The binder covered a surface of a bacterial DUF488 domain-containing protein where loops meet a strand and helical segments, mixing acidic side chains with nonpolar ones and exposed backbone. All structures and binding effects here were computed, not measured.

Target sequence: MIEVCIKRVYDGVSENDGMRILVDKLWPRGLKKENVPCDLWAKAVTPTPDLRKMFHEDPENNWTSFAAAYREELKASADLKALAQQIKAENPQRVTLLYAFKNKIRNHAVVLQEELQKLLQDA

Starting minibinder, 88 residues: MSRRERRRRIEEELKREVRRTVREYYREHGFQETIFPGRLLRKAVARLREKGIDASGFSRQEKWRVFIRAAREEARAYRRRHGRRGRR

The two are predicted to dock like this:
């Protein structure tokens, strides 16, 4: 079974990261591409612009509504299903979703991890 | 052969295999200035292993740097090979 993990992109590279997938719309500030191993840059599964704007206006107070809305975007996302198919074809032991946001507990990658894990557990 | 010389030789073989893999990608998908590289790097490393060339002495970051540089070299070479047909 493929394990889906998340990691802040600034927290370094581990040989145990498996398939590394960047799940931010923009390239992380201050990092050169040659220094950030990245198997895939999955922009299409990131939150929509309006949802991203709503979250960043007040991350602490908007987290619960953001997470619910983003989960609904992901459930309806053909791009997420395509990403899951890509991952199954590679068949890694682990996928590590990379994100830049400073809050490690309340960020979009947490929601994405949950929904992607469900898709990878389906036969 | 010294460790440094052996390591340089393996690096050069990896560079060649990366460029080959990128050229194949261009044939299948067309030329792209930016390539999402992890699958291509793994393919190149696997092909080296099939040839008996072991790159395990390179860290993931070292292999990644080789990939990025070699892919840039291949993109530049591609543009040179097609430069006679006119510019855009």
């Amino acid at each position: 079974m493929i394990e889906v993990c998340i990691k802040r992109v600034y927290d370094g590279v581990s040989e145990n990261d498996g398939m590394r997938i960047l799940v931010d719309k923009l390239w992380p500030r201050g990092l050169k591409k040659e220094n950030v191993p990245c198997d895939l840059w999955a922009k299409a599964v990131t939150p929509t612009p309006d949802l991203r704007k709503m979250f960043h206006e007040d991350p602490e107070n908007n987290w619960t509504s953001f997470a619910a809305a983003y989960r609904e975007e992901l459930k309806a996302s053909a791009d997420l299903k395509a990403l899951a198919q890509q991952i199954k074809a590679e068949n890694p032991q682990r996928v590590t979703l990379l994100y830049a946001f400073k809050n490690k507990i309340r960020n979009h990658a947490v929601v994405l991890q949950e929904e992607l894990q469900k898709l990878l557990q389906d036969a | 052969m010294s460790r440094r010389e052996r390591r340089r030789r393996i690096e050069e073989e990896l560079k060649r295999e990366v460029r080959r893999t990128v050229r194949e990608y261009y044939r299948e998908h067309g030329f792209q200035e930016t390539i999402f590289p992890g699958r291509l790097l793994r393919k190149a490393v696997a092909r080296l292993r099939e040839k008996g060339i072991d790159a395990s002495g390179f860290s993931r970051q070292e292999k990644w740097r080789v990939f990025i540089r070699a892919a840039r070299e291949e993109a530049r070479a591609y543009r040179r090979r097609h430069g006679r047909r006119g510019r855009r």

From helix 2, binder Arg39 and Arg42 reached the acidic patch formed by target Asp39 and Glu90, while Phe36, in the preceding loop, lay against target Trp41. Binder helix 3 spanned the surface from target Val13, Glu15 and Arg20 to the stretch between target Lys33 and Cys38. This design served as the first lead, and every mutation was made in the binder.

The first mutant was Thr34→Tyr + Arg42→Phe + Arg60→Val. Thr34 had grazed target Lys33, and Arg42 had formed salt bridges with target Asp39 and Glu90. Arg60 had paired with target Asp39, hydrogen-bonded to Glu15 and Gly18, and rested against the like-charged Arg20. Following these mutations, predicted binding was greatly reduced. No reliable pose emerged, perhaps because positive charges facing the acidic patch were gone.

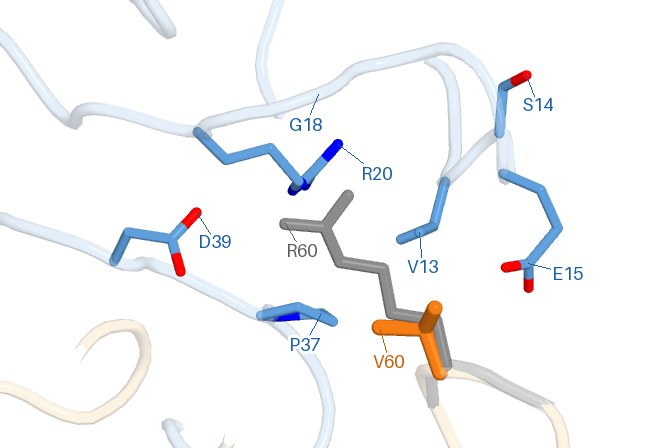
Arg60→Val laid onto the earlier pose near target Glu15, Arg20 and Asp39, with the old side chain gray, the new one orange and target residues blue. The close-ups each come from a single predicted structure, whose polar contacts are dashed; only those that persist from model to model count as bonds in the text.

Arg39→His + Arg60→Lys + Trp64→Met altered the partners of target Glu90 and Asp39, along with a tryptophan that lay across target Glu34, Val36, Pro37 and Cys38 and hydrogen-bonded to the Lys33 and Val36 backbone. This mutant's modelled binding was far weaker than the current lead's. Its placement was uncertain. Losing the broad indole ring plausibly contributed.

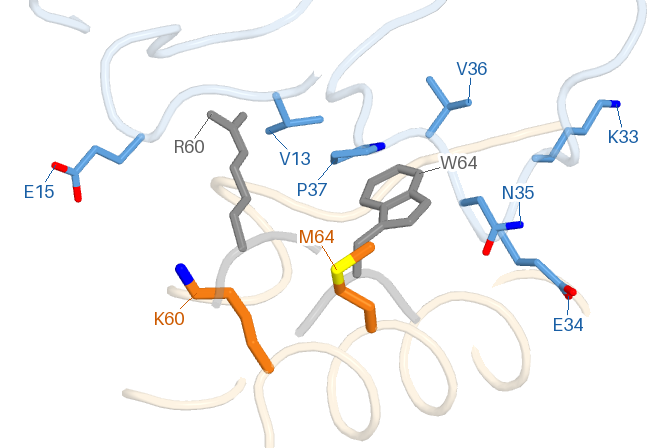
Trp64→Met and Arg60→Lys near target Glu15, Glu34 and Pro37.

Arg39→Lys + Arg60→Tyr + Trp64→Phe changed the same salt-bridging arginines and backbone-bonded tryptophan. In summary, it was a predicted setback. No dependable contacts could be assigned. Phenylalanine lacks the indole NH that donates a hydrogen bond, a possible cause that could not be separated from the other mutations.

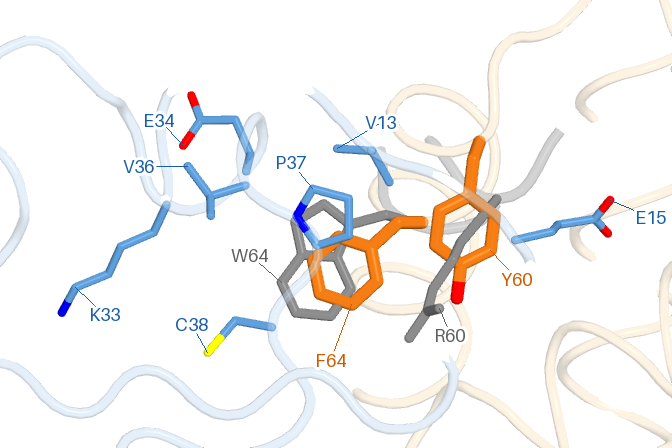
Arg60→Tyr and Trp64→Phe near target Val13, Lys33 and Val36.

Glu33→Tyr + Gln61→Glu + Arg72→Asp replaced, respectively, a residue with no lasting contact, one resting on target Val13 and Pro37, and one paired with target Glu34. Following these changes, computed binding was reduced. The pose was unresolved, though the acidic surface may have repelled the new carboxylates.

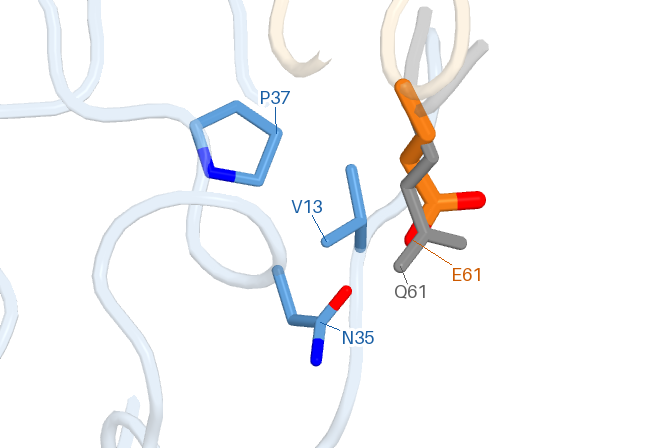
Gln61→Glu beside target Val13, Asn35 and Pro37.

Gly38→Leu + Arg72→Glu enlarged a residue that only brushed target Asp39 and reversed a charge paired with target Glu34. Binding of this variant was predicted to be weaker than that of the current lead. There was no trustworthy pose to explain why.

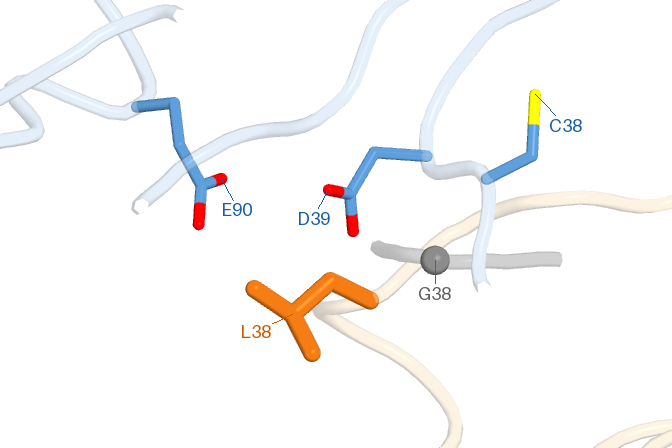
Gly38→Leu beside target Cys38, Asp39 and Glu90.

Gly38→Leu + Arg60→Tyr + Gln61→Leu changed the glycine near target Asp39, the arginine beside target Arg20 and the glutamine on target Val13 and Pro37. The computed verdict was a large improvement, and the mutant became the current lead. Leu38 nestled against target Arg20, Pro37, Cys38 and Asp39, its backbone hydrogen-bonding to Cys38 and Asp39. Tyr60 covered target Val13, Ser14 and Glu15, and Leu61 met target Val13, Asn35 and Pro37. Binder Lys63 also gained a salt bridge to target Glu15. Broader packing and relief of repulsion at target Arg20 probably helped. Leu38 and Tyr60 had each appeared in a weaker mutant, so the credit belonged to the combination.

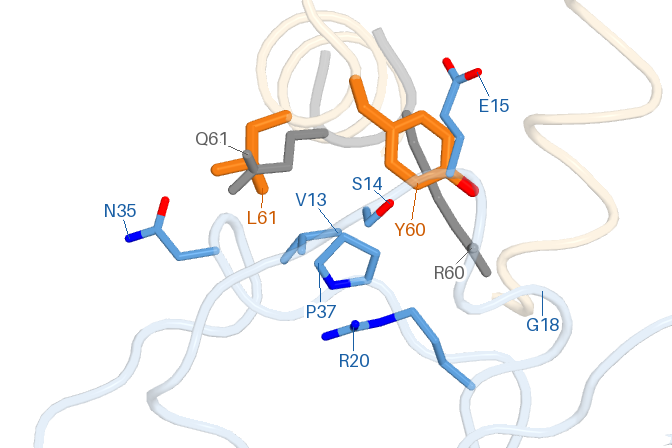
Arg60→Tyr and Gln61→Leu with target Val13, Ser14, Glu15 and Pro37.

Leu61→Asp + Arg65→Lys replaced the leucine on target Val13, Asn35 and Pro37 and an arginine that leaned on target Glu34 and hydrogen-bonded to Asn35. Following this pair, modelled binding fell. Neither new residue held a contact, although the binder's loop picked up target Trp27 and Trp41. Aspartate was probably a poor match for the nonpolar valine and proline.

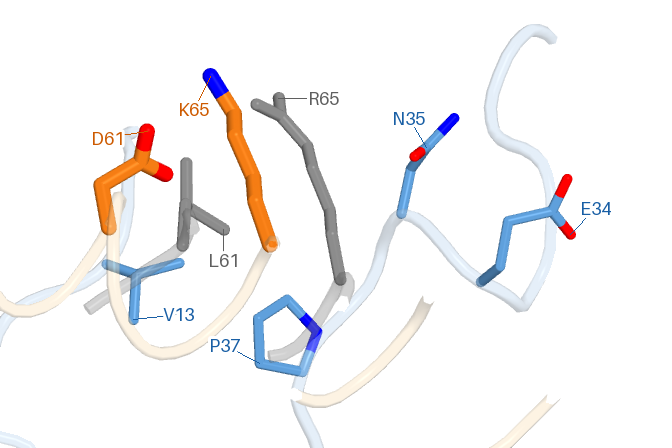
Leu61→Asp and Arg65→Lys near target Val13, Glu34, Asn35 and Pro37.

Leu38→Arg + Arg72→Asn changed the leucine lying between target Arg20 and Asp39 and a salt-bridge partner of target Glu34. Here the expected binding was far weaker than the current lead's. The binder could not be placed reliably. An arginine close to target Arg20 may have brought both crowding and repulsion.

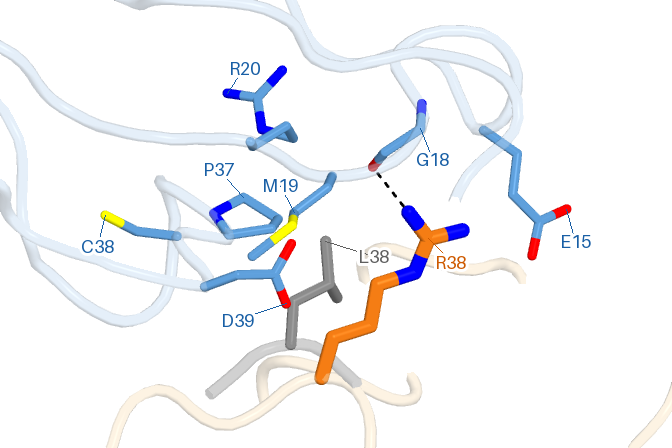
Leu38→Arg among target Arg20, Pro37, Cys38 and Asp39.

In Ile35→Pro + Leu38→Gly + Arg72→Glu, the isoleucine had skimmed target Cys38, Leu40 and Trp41, the leucine had covered target Arg20 and Pro37 through Asp39, and the arginine had paired with target Glu34. Overall, this was a large predicted setback. Pro35 and Glu72 had no stable partners, and Gly38 scarcely reached the target. Lost leucine packing was a likely contributor.

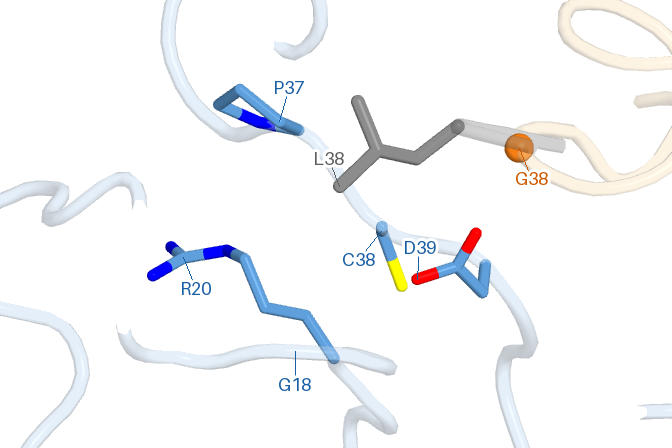
Leu38→Gly with target Arg20, Pro37, Cys38 and Asp39.

Ile35→Met + Arg42→Asp + Ile68→Leu altered light contacts around target Leu40 and Glu34, plus the arginine's salt bridge to target Asp39. After these mutations, predicted binding was reduced. Met35 settled on target Leu40 and Leu68 on target Glu34, but Asp42 found no partner, and binder Leu38 and Arg39 lost backbone hydrogen bonds. Repulsion from target Asp39 may have shifted helix 2.

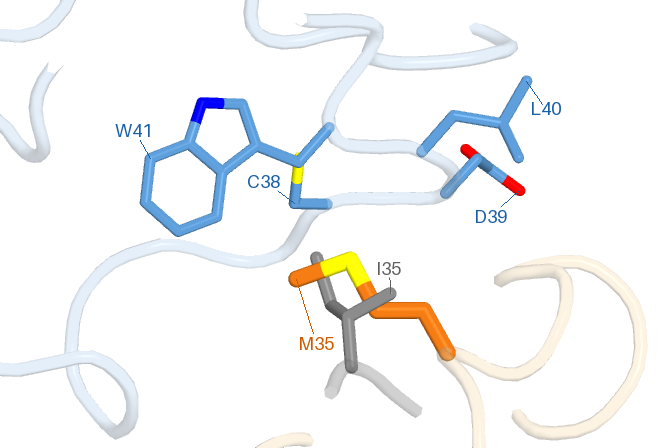
Ile35→Met beside target Cys38, Leu40 and Trp41.

Leu61→Arg + Arg65→Lys returned to the residues covering target Val13, Glu34, Asn35 and Pro37. This variant's computed binding was weaker than the current lead's. Both new side chains were disengaged, and binder Leu38 lost some packing. With either charge at position 61 faring worse, a nonpolar residue seemed preferable, but both mutants also carried Lys65, which could have been responsible.

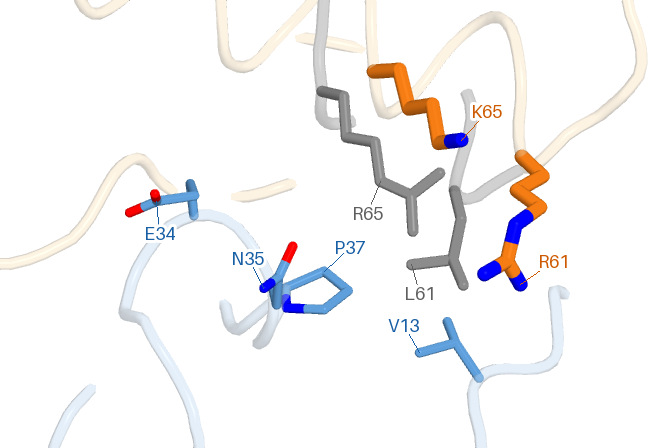
Leu61→Arg and Arg65→Lys near target Val13, Glu34, Asn35 and Pro37.

Pro37→Gln + Leu38→Ile replaced a binder proline in faint contact with target Cys38 and Asp39, and the leucine that also reached target Arg20 and Pro37. In short, it was a modelled setback. Gln37 stayed peripheral, while Ile38 kept target Cys38 and Asp39 but lost Arg20 and Pro37. Branching nearer the backbone may have fitted this site less well.

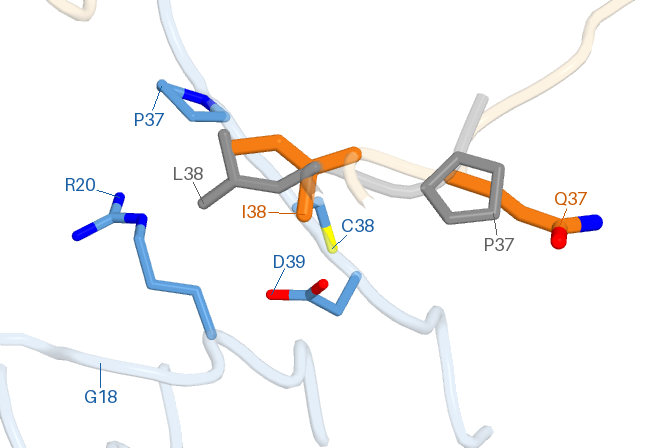
Leu38→Ile and Pro37→Gln with target Arg20, Cys38 and Asp39.

Pro37→Tyr + Leu38→His + Ile68→Trp changed that same pair beside target Cys38 and Asp39, and an isoleucine grazing target Glu34. Following these substitutions, expected binding declined. Tyr37 made a backbone hydrogen bond to target Asp39, and Trp68 lay on target Lys33 and Glu34. His38 met target Asp39 and Glu90, however, leaving Arg20, Pro37 and Cys38, and binder Arg42 lost its salt bridge. The new contacts apparently did not compensate.

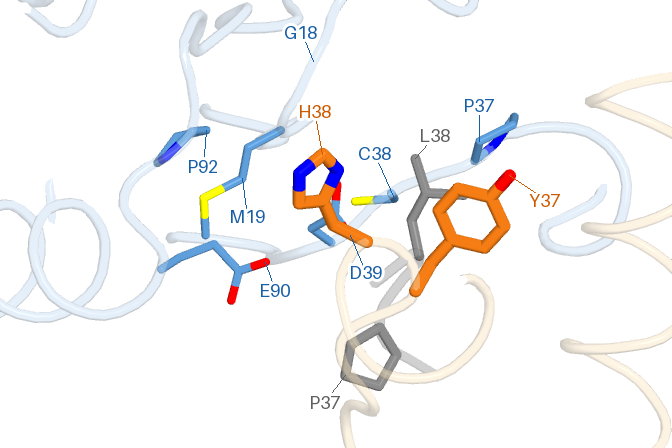
Leu38→His and Pro37→Tyr near target Cys38, Asp39 and Glu90.

Leu38→Trp + Arg39→Ser replaced the leucine beside target Pro37 and an arginine that paired with target Glu90 and bonded through its backbone to target Asp39. Binding for this mutant was predicted to be far weaker than for the current lead. No convincing pose was found. Tryptophan may have been too bulky, and serine could not supply a salt bridge.

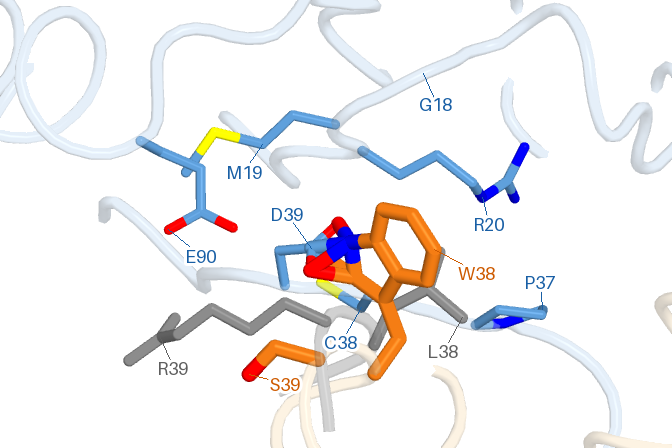
Leu38→Trp and Arg39→Ser near target Arg20, Asp39 and Glu90.

Arg39→Asn + Arg42→Gln + Ile68→Asn put neutral amides in place of the partners of target Glu90 and Asp39 and the isoleucine near target Glu34. The summary was a large computed setback. Asn39 and Gln42 made only glancing contacts, Asn68 held none, and binder Leu38 lost its backbone bond to target Cys38. Helix 2 probably needed positive charge opposite the acidic patch.

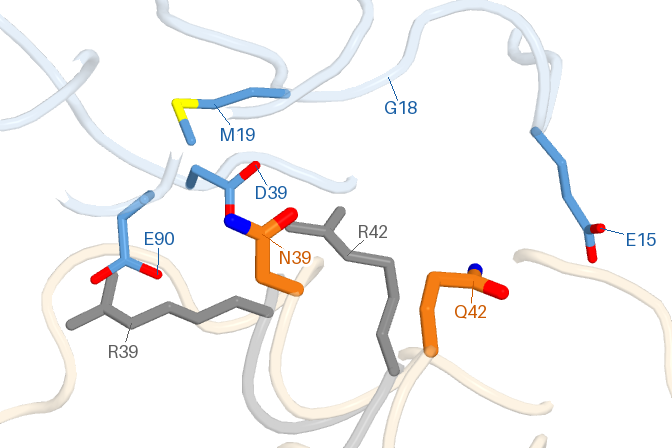
Arg39→Asn and Arg42→Gln with target Glu15, Asp39 and Glu90.

In Thr34→Leu + Arg65→Val + Gly86→Pro, the threonine backbone had hydrogen-bonded to target Lys33, the arginine had engaged target Glu34 and Asn35, and the glycine had no regular partner. Following these mutations, predicted binding was enhanced, and this became the current lead. Leu34 and Pro86 made no lasting contact, and Val65 only a faint one. Binder Phe36 now lay against target Met19, Asp39 and Leu40, while helix 2 lost backbone hydrogen bonds and the Arg42 salt bridge. The phenylalanine's packing may have outweighed those losses, but no single mutation could be credited.

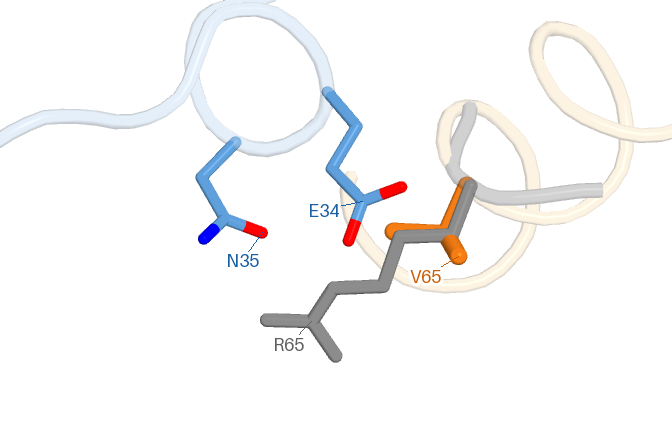
Arg65→Val beside target Glu34 and Asn35.

Arg39→Asn + Arg42→Ile + Val65→Asn changed the partner of target Glu90, an arginine now just brushing target Gly18, and the valine near target Glu34 and Asn35. This variant's modelled binding was far weaker than the current lead's. Asn39 hydrogen-bonded to target Glu90 and Asn65 to the target Glu34 backbone, while Ile42 was unengaged. A neutral hydrogen bond seemed a poor substitute for the salt bridge, although helix 2 had again lost both charges together.

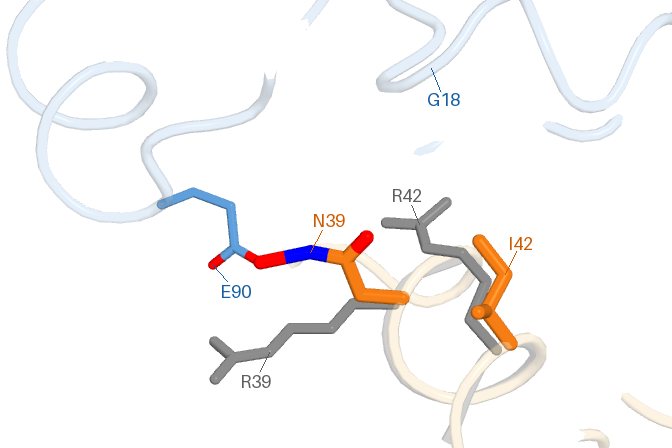
Arg39→Asn and Arg42→Ile with target Gly18 and Glu90.

Leu61→Ala + Val65→Met + Arg69→Gln shortened the leucine on target Asn35 and Pro37 and replaced residues lightly touching target Glu34. On balance, it was a predicted setback. Ala61 and Met65 hardly met the target, and Gln69 had no steady partner. Alanine was probably too small to reproduce the leucine's packing.

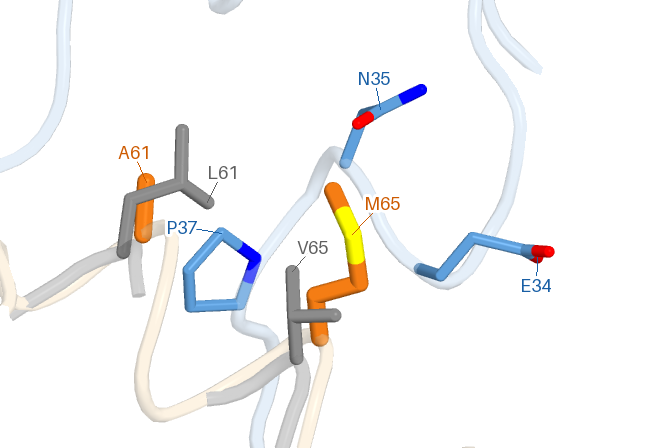
Leu61→Ala and Val65→Met near target Glu34, Asn35 and Pro37.

Arg39→Lys + Arg72→Glu altered the residues salt-bridged to target Glu90 and Glu34, respectively. Following this pair, computed binding was enhanced, and the mutant became the current lead. Lys39 kept the bridge to target Glu90, while Glu72 left the interface. Binder Ile68 gained packing against target Lys33, and Trp64 moved its hydrogen bond from the backbone of target Glu34 to that of Lys33. Helix 3 may have settled more favorably, though the contacts did not clearly explain the gain.

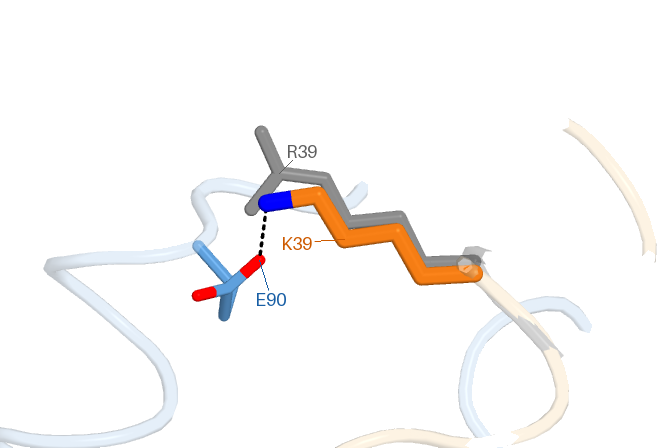
Arg39→Lys beside target Glu90.

That mutant was the best design overall, with a confidently modelled interface and far better predicted binding than the start. It carried Thr34→Leu + Gly38→Leu + Arg39→Lys + Arg60→Tyr + Gln61→Leu + Arg65→Val + Arg72→Glu + Gly86→Pro.

Final sequence: MSRRERRRRIEEELKREVRRTVREYYREHGFQELIFPLKLLRKAVARLREKGIDASGFSYLEKWVVFIRAAEEEARAYRRRHGRRPRR

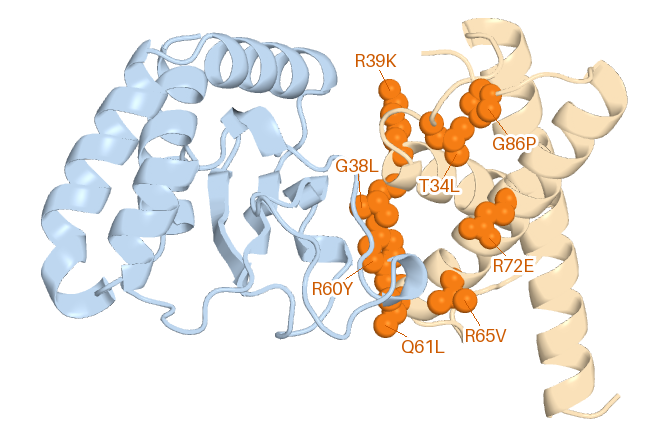
The final complex, with the target pale blue, the binder pale orange and side chains that differ from the start as orange spheres.

Against this target, the predictions favored well-fitted packing supported by selected positive charges. On binder helix 2, that meant leucine at 38 against target Arg20 and Pro37 through Asp39, and lysine or arginine at 39 facing target Glu90. Nearby, binder Phe36 spread its ring over target Met19, Asp39, Leu40, Gln86 and Glu90, although it was never itself varied.

On helix 3, they favored tyrosine at 60 over target Val13 through Glu15, leucine at 61 on target Asn35 and Pro37, and tryptophan at 64, which both covered target Glu34, Val36 and Pro37 and hydrogen-bonded to exposed backbone. Binder Val65 and Ile68 added nonpolar contact, and Arg69 paired with target Glu34, whereas the salt bridge from position 72 was dispensable.

The predictions disfavored mutants that replaced Leu38 or Trp64, made position 61 small or charged, put an acid at 42, or neutralized 39 and 42 together. Because mutations always came in groups, these preferences remained inferences, and several residues in the best design had first appeared in mutants predicted to bind more weakly.